# A minibinder against diatom methylmalonic aciduria and homocystinuria type D protein

The target is the methylmalonic aciduria and homocystinuria type D protein of Bacillariophyta. The surface covered by the 64-residue binder comprises a charged helix, loops bearing small polar and hydrophobic side chains, and neighboring strands with accessible backbone groups.

Target sequence: MGTSKTRAEYGQTSSTLWGPYSLQLAPSTSPLEISMHTLPKPLLREFHHVFPEENLKLPAVDEACEFLAIPTNQHAVEDLVAIGDKIEQEKDRCLNVFMEFANDFCRKLQQAGYWADFIDPCSGLPMLTLNCNKVYSEVDGMECCLGYRSYSAGFCKILEHPLWGSAVYPATMFVYAPRAVVQHLLETY

Starting binder: MYRKLMKLLYEVLIENPSFSYEEIFEEFKKRAKEKGLDSSEFEMIEEINKIIFDNRGGYIPHAL

The binder's first helix meets the target's charged helix around Glu88 and its loop around Cys122. The third helix lies against target Leu125 and Val135, and the C-terminal loop runs along target Phe155 to Leu159. Throughout, positions up to 64 belong to the binder and higher numbers to the target.

All structures and outcomes here are computed predictions, plausible but untested by experiment. Each variant is made from, and compared with, the best design so far, called the incumbent.

## H62Q

In complex with the target, the H62Q variant has enhanced predicted affinity and becomes the incumbent. Like histidine, glutamine at this loop position rests against target Val139, Ile158, Leu159 and Pro170 and hydrogen-bonds to the Leu159 backbone. The flexible amide may make that bond with better geometry, but the unchanged contacts do not explain the gain.

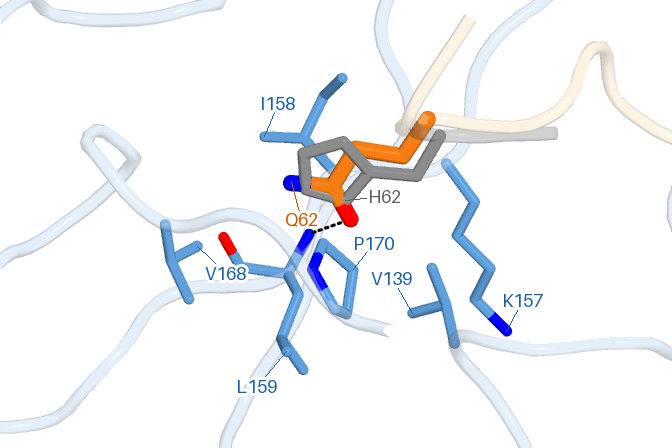
H62Q, with the old side chain in gray, the new one in orange, and target residues including Val139, Ile158, Leu159 and Pro170 in blue. These views use one predicted model apiece and draw its polar contacts as dashes; some don't hold up in repeat predictions, and the text doesn't count them.

## Y10W and L64V

With Y10W and L64V, modelled binding comes out stronger than for the incumbent, and both are carried forward. Tyr10, on the first helix, only grazes target Cys122 and Ser123, whereas tryptophan, with its indole NH donor, hydrogen-bonds to the Cys122 backbone. At the C-terminus, valine keeps leucine's contact with Cys122 but lacks its backbone hydrogen bond to Lys91. Binder Leu64 and Tyr10 are replaced together, so this comparison cannot divide the credit.

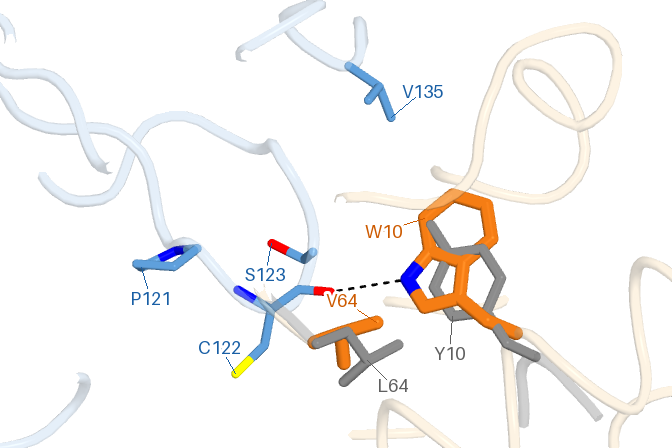
Y10W and L64V beside target Pro121, Cys122, Ser123 and Val135.

## I52T and P61N

When I52T and P61N are introduced, predicted binding is weakened, and the incumbent stands. On the third helix, the smaller, polar threonine gives up isoleucine's packing against target Leu125. In the loop, Pro61 lightly brushes target Pro121 to Gly124, while asparagine lies against Val139. Its neighbors rearrange, gaining hydrogen bonds to the target backbone but losing the bond from Tyr59 to Ser152. Lost hydrophobic contact, lost proline rigidity or both may be responsible.

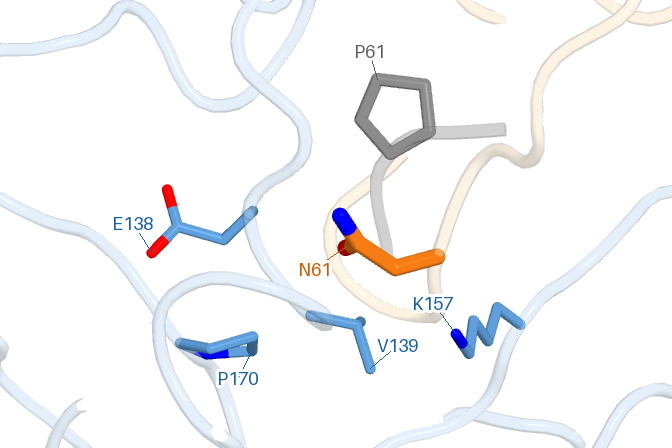
P61N near target Glu138, Val139, Lys157 and Pro170, with the old binder laid onto the new pose.

## V64L

The reversion V64L is computed to reduce affinity, so valine stays. Leucine again touches target Cys122 and restores the backbone hydrogen bond to Lys91, yet that bond brings no net benefit. This variant isolates position 64: with Trp10 present, valine is preferred, perhaps because its compact side chain fits more easily beside the target loop.

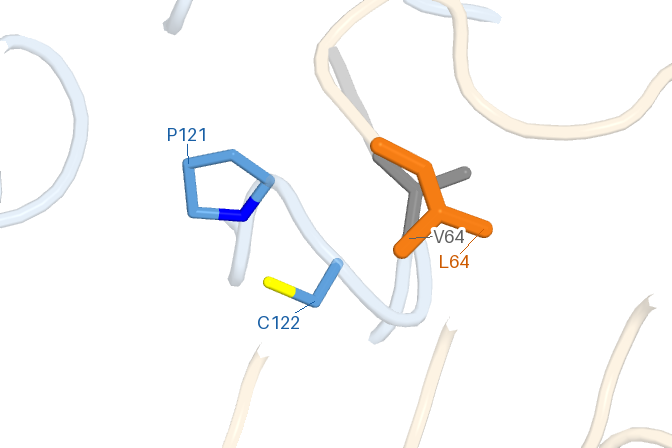
V64L beside target Pro121 and Cys122.

## M1F and Y59F

With M1F and Y59F, predicted binding is far weaker than for the incumbent, and neither is kept. Position 1 makes no lasting target contact as either residue. Tyr59 hydrogen-bonds to target Ser152 and lies along Phe155, Cys156 and Lys157. Phenylalanine, lacking the hydroxyl, keeps the Cys156 contact and forms backbone hydrogen bonds with Phe155 and Lys157.

The binder also shifts, breaking the hydrogen bonds from Tyr2 to target Asp120 and from Arg3 to the Glu88 backbone. This disturbance of the first helix may explain the loss, and either substitution could cause it.

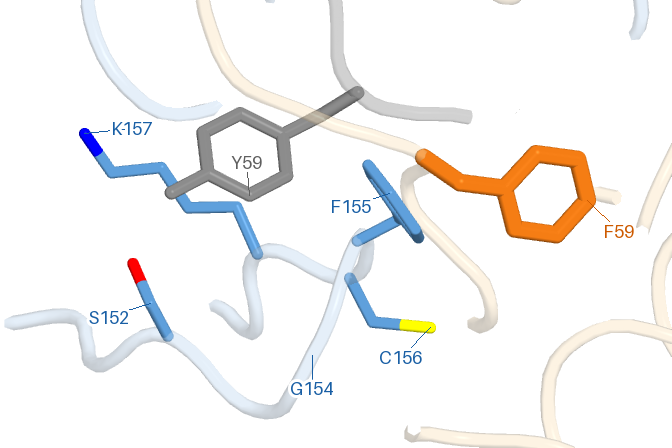
Y59F with target Ser152, Phe155, Cys156 and Lys157.

## V64F

When V64F enters the incumbent, modelled binding is greatly weakened, and the variant is set aside. Phenylalanine makes the backbone hydrogen bond to target Lys91 but leaves Cys122 for Cys156, while binder Tyr59 loses contact with Phe155. Together with the leucine result, this suggests that the site tolerates added bulk poorly.

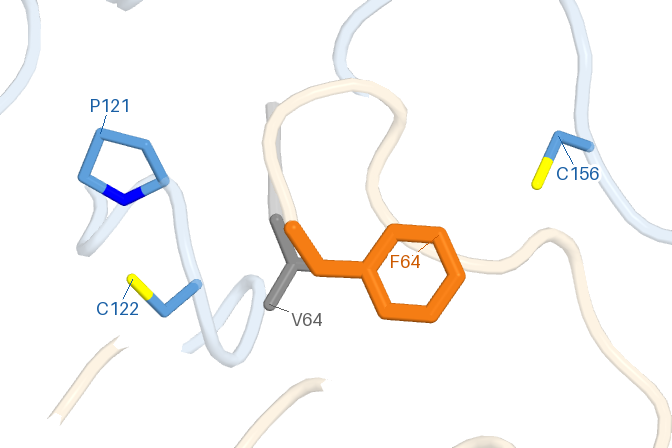
V64F among target Pro121, Cys122 and Cys156.

## K7N and I52L

The pair K7N and I52L is predicted to be affinity-neutral and is not adopted. On the first helix, asparagine loses lysine's salt bridge with target Glu88 but also removes a positive charge from beside Lys91, and these effects may cancel. Leu52 meets target Leu125 as isoleucine does. The two substitutions could also be offsetting each other.

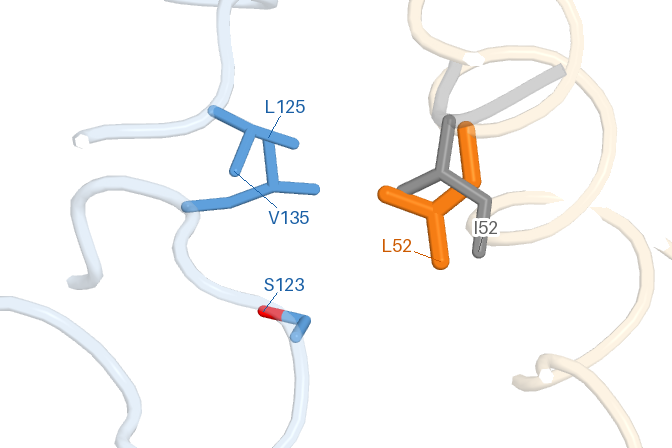
I52L near target Ser123, Leu125 and Val135.

## R3W

With R3W, computed binding comes out far weaker, and arginine is retained. Arg3 forms salt bridges with target Glu88 and Asp92, hydrogen-bonds to the Glu88 backbone, and lays its long side chain against Lys91, Leu95 and Cys122. Tryptophan finds packing against Leu95, Met99, Asp120 and Cys122, but the salt bridges and hydrogen bond vanish and the binder moves. A large neutral ring apparently cannot replace a cation matched to this acidic patch.

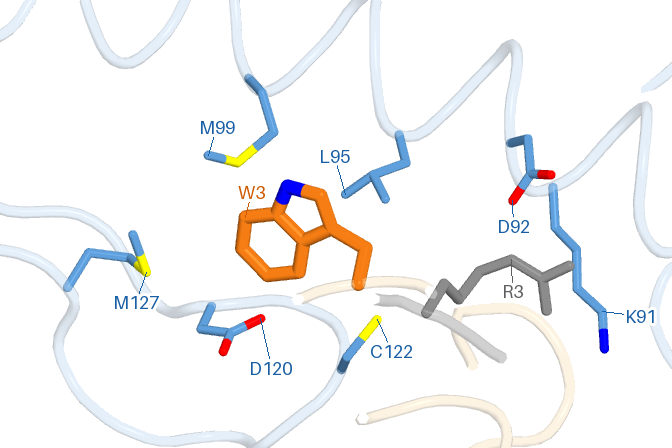
R3W with target Lys91, Asp92, Leu95, Met99, Asp120 and Cys122.

## I52L and A63G

When I52L and A63G are introduced, predicted binding improves, giving a new incumbent. Leu52 preserves the contact with target Leu125. Gly63 trades alanine's packing against Pro121 and Tyr169 for a backbone hydrogen bond to Tyr169, plausibly because glycine permits a closer approach or a different backbone conformation. The earlier neutral pair containing I52L points toward glycine as the contributor, but neither substitution is tested alone.

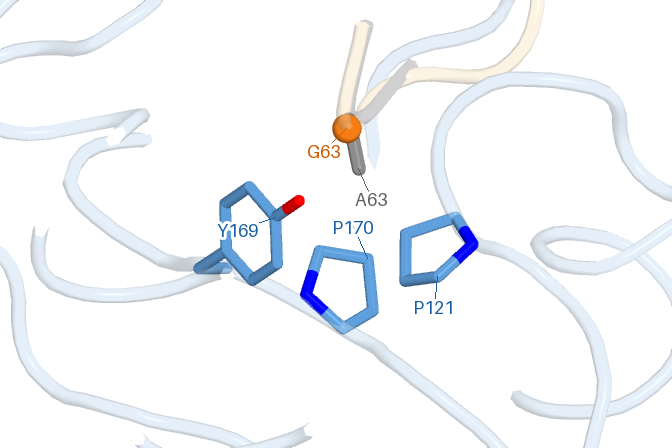
A63G beside target Pro121, Tyr169 and Pro170.

## M6V

In the modelled complex, M6V is an affinity-neutral change, and methionine stays. Both side chains reach from the first helix to target Cys122 and Ser123, so a short hydrophobic group seems sufficient to cover this part of the loop.

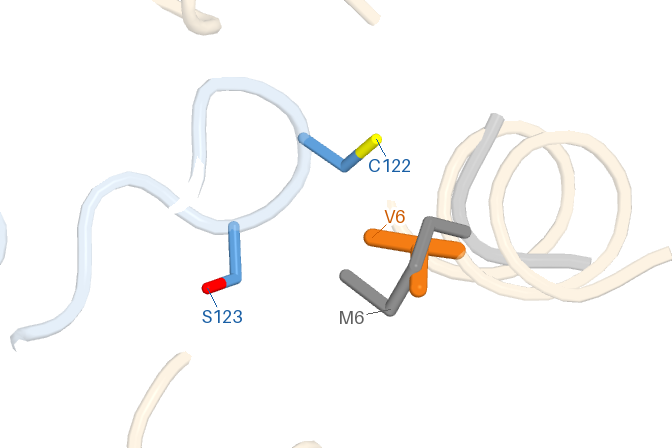
M6V against target Cys122 and Ser123.

## M1S

With M1S, expected binding is about equal to that of the incumbent, which remains in place. Methionine has no persistent target contact, and serine only skims Asp92, consistent with a terminal side chain that contributes little directly.

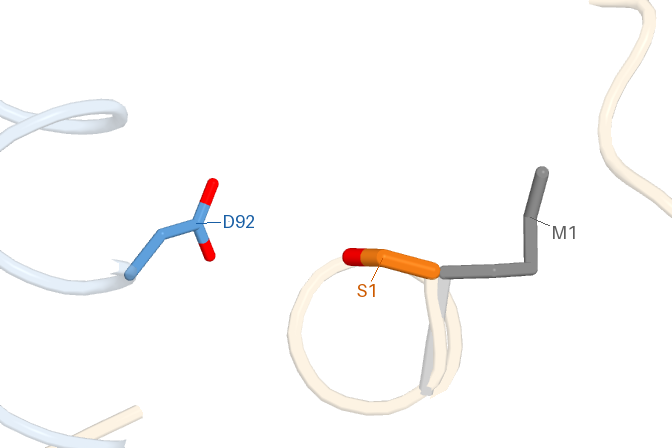
M1S near target Asp92.

## Y59P

When Y59P is introduced, predicted binding is essentially unchanged, and tyrosine is kept. Proline retains contact with target Cys156 but gives up the Ser152 hydrogen bond and the packing against Ser152, Phe155 and Lys157. Its ring may compensate by stiffening the loop. The hydroxyl thus appears dispensable, which cautions against blaming its removal alone for the result with M1F and Y59F.

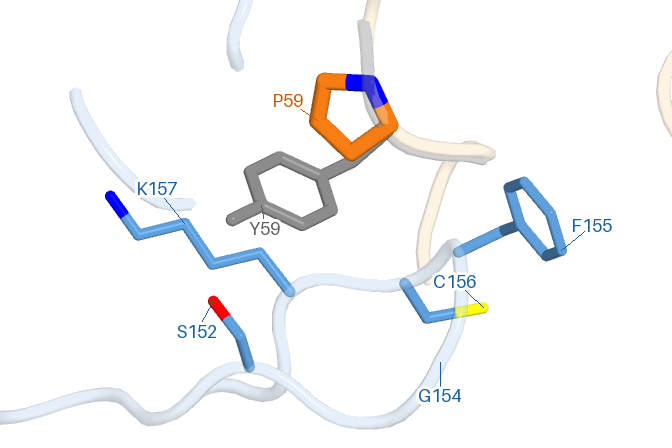
Y59P with target Ser152, Phe155, Cys156 and Lys157.

## I14V

The I14V substitution is computed to be neutral for affinity and is not carried forward. Valine is one carbon smaller than isoleucine but still reaches target Phe155 from the first helix, apparently preserving the useful hydrophobic contact.

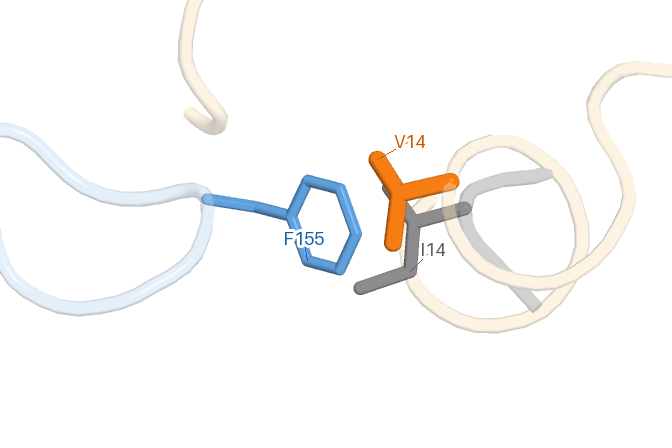
I14V beside target Phe155.

## M6V and F53H

With M6V and F53H, modelled binding roughly matches that of the incumbent, which stands. Val6 again covers target Cys122 and Ser123. Position 53, on the third helix, has no stable target contact as phenylalanine or histidine, which probably explains why the added polarity is tolerated.

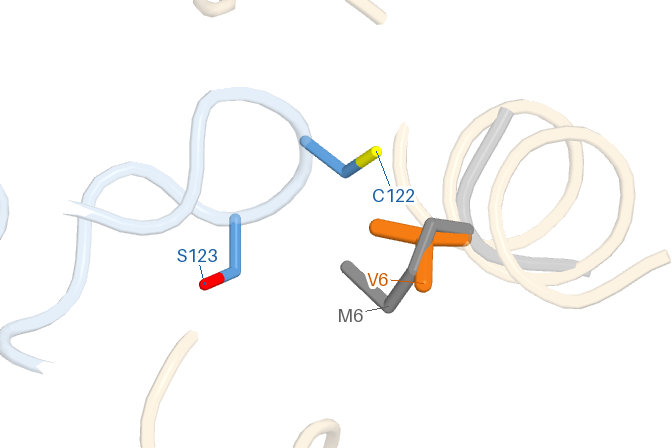
M6V with target Cys122 and Ser123.

## Y59I and P61S

When Y59I and P61S are introduced, predicted binding weakens, and neither is adopted. Of tyrosine's partners, isoleucine keeps only target Lys157. Serine leaves proline's seat on Cys122 and Ser123 for glancing contacts with Val139, Cys156, Lys157 and Pro170. Along the binder loop, Ile60 loses contact with Phe155, Gln62 with Pro170, and Gly63 its hydrogen bond to Tyr169. Both variants that replace Pro61 rearrange this loop's contacts, suggesting that proline organizes it, although each carries a second substitution.

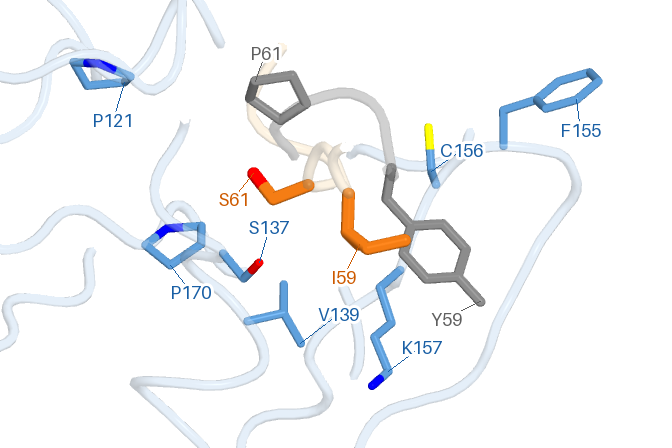
Y59I and P61S among target Pro121, Val139, Phe155, Cys156, Lys157 and Pro170.

## The resulting design

The best design carries Y10W, I52L, H62Q, A63G and L64V. It is predicted to bind far better than the starting binder, and its interface is modelled with confidence.

Final binder: MYRKLMKLLWEVLIENPSFSYEEIFEEFKKRAKEKGLDSSEFEMIEEINKILFDNRGGYIPQGV

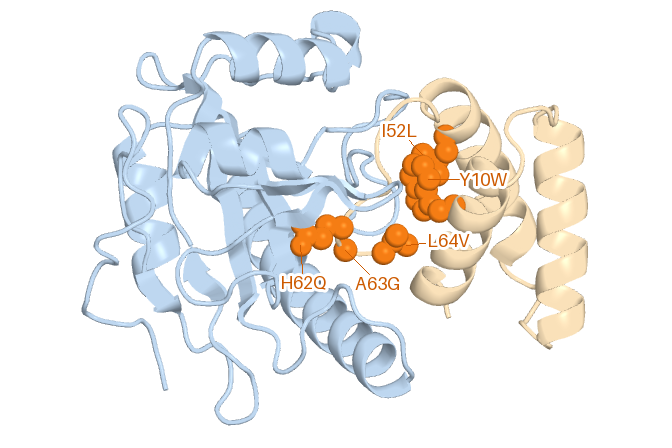
The whole final complex, with the target in pale blue, the binder in pale orange, and side chains that differ from the start as orange spheres.

## What the target asks of a binder

On the first helix, the predictions favor arginine at position 3, paired with target Glu88 and Asp92. Tyr2 and Trp10 add hydrogen bonds to Asp120 and the Cys122 backbone, though neither is tested alone. Aliphatic side chains suit positions 6, 14 and 52, which face target Cys122, Phe155 and Leu125 respectively, and valine suffices at the first two. Ile51, Asn55 and Ile60 also line the interface but are never varied.

In the C-terminal loop, the predictions favor glutamine at 62 and compact valine at 64 and, less certainly, proline at 61 and glycine at 63. Position 59 accepts tyrosine or proline. The clearest things to avoid are tryptophan in place of Arg3 and added bulk at 64. Paired substitutions also counsel caution over replacing Pro61, or placing threonine at 52, phenylalanine at 1, or phenylalanine or isoleucine at 59.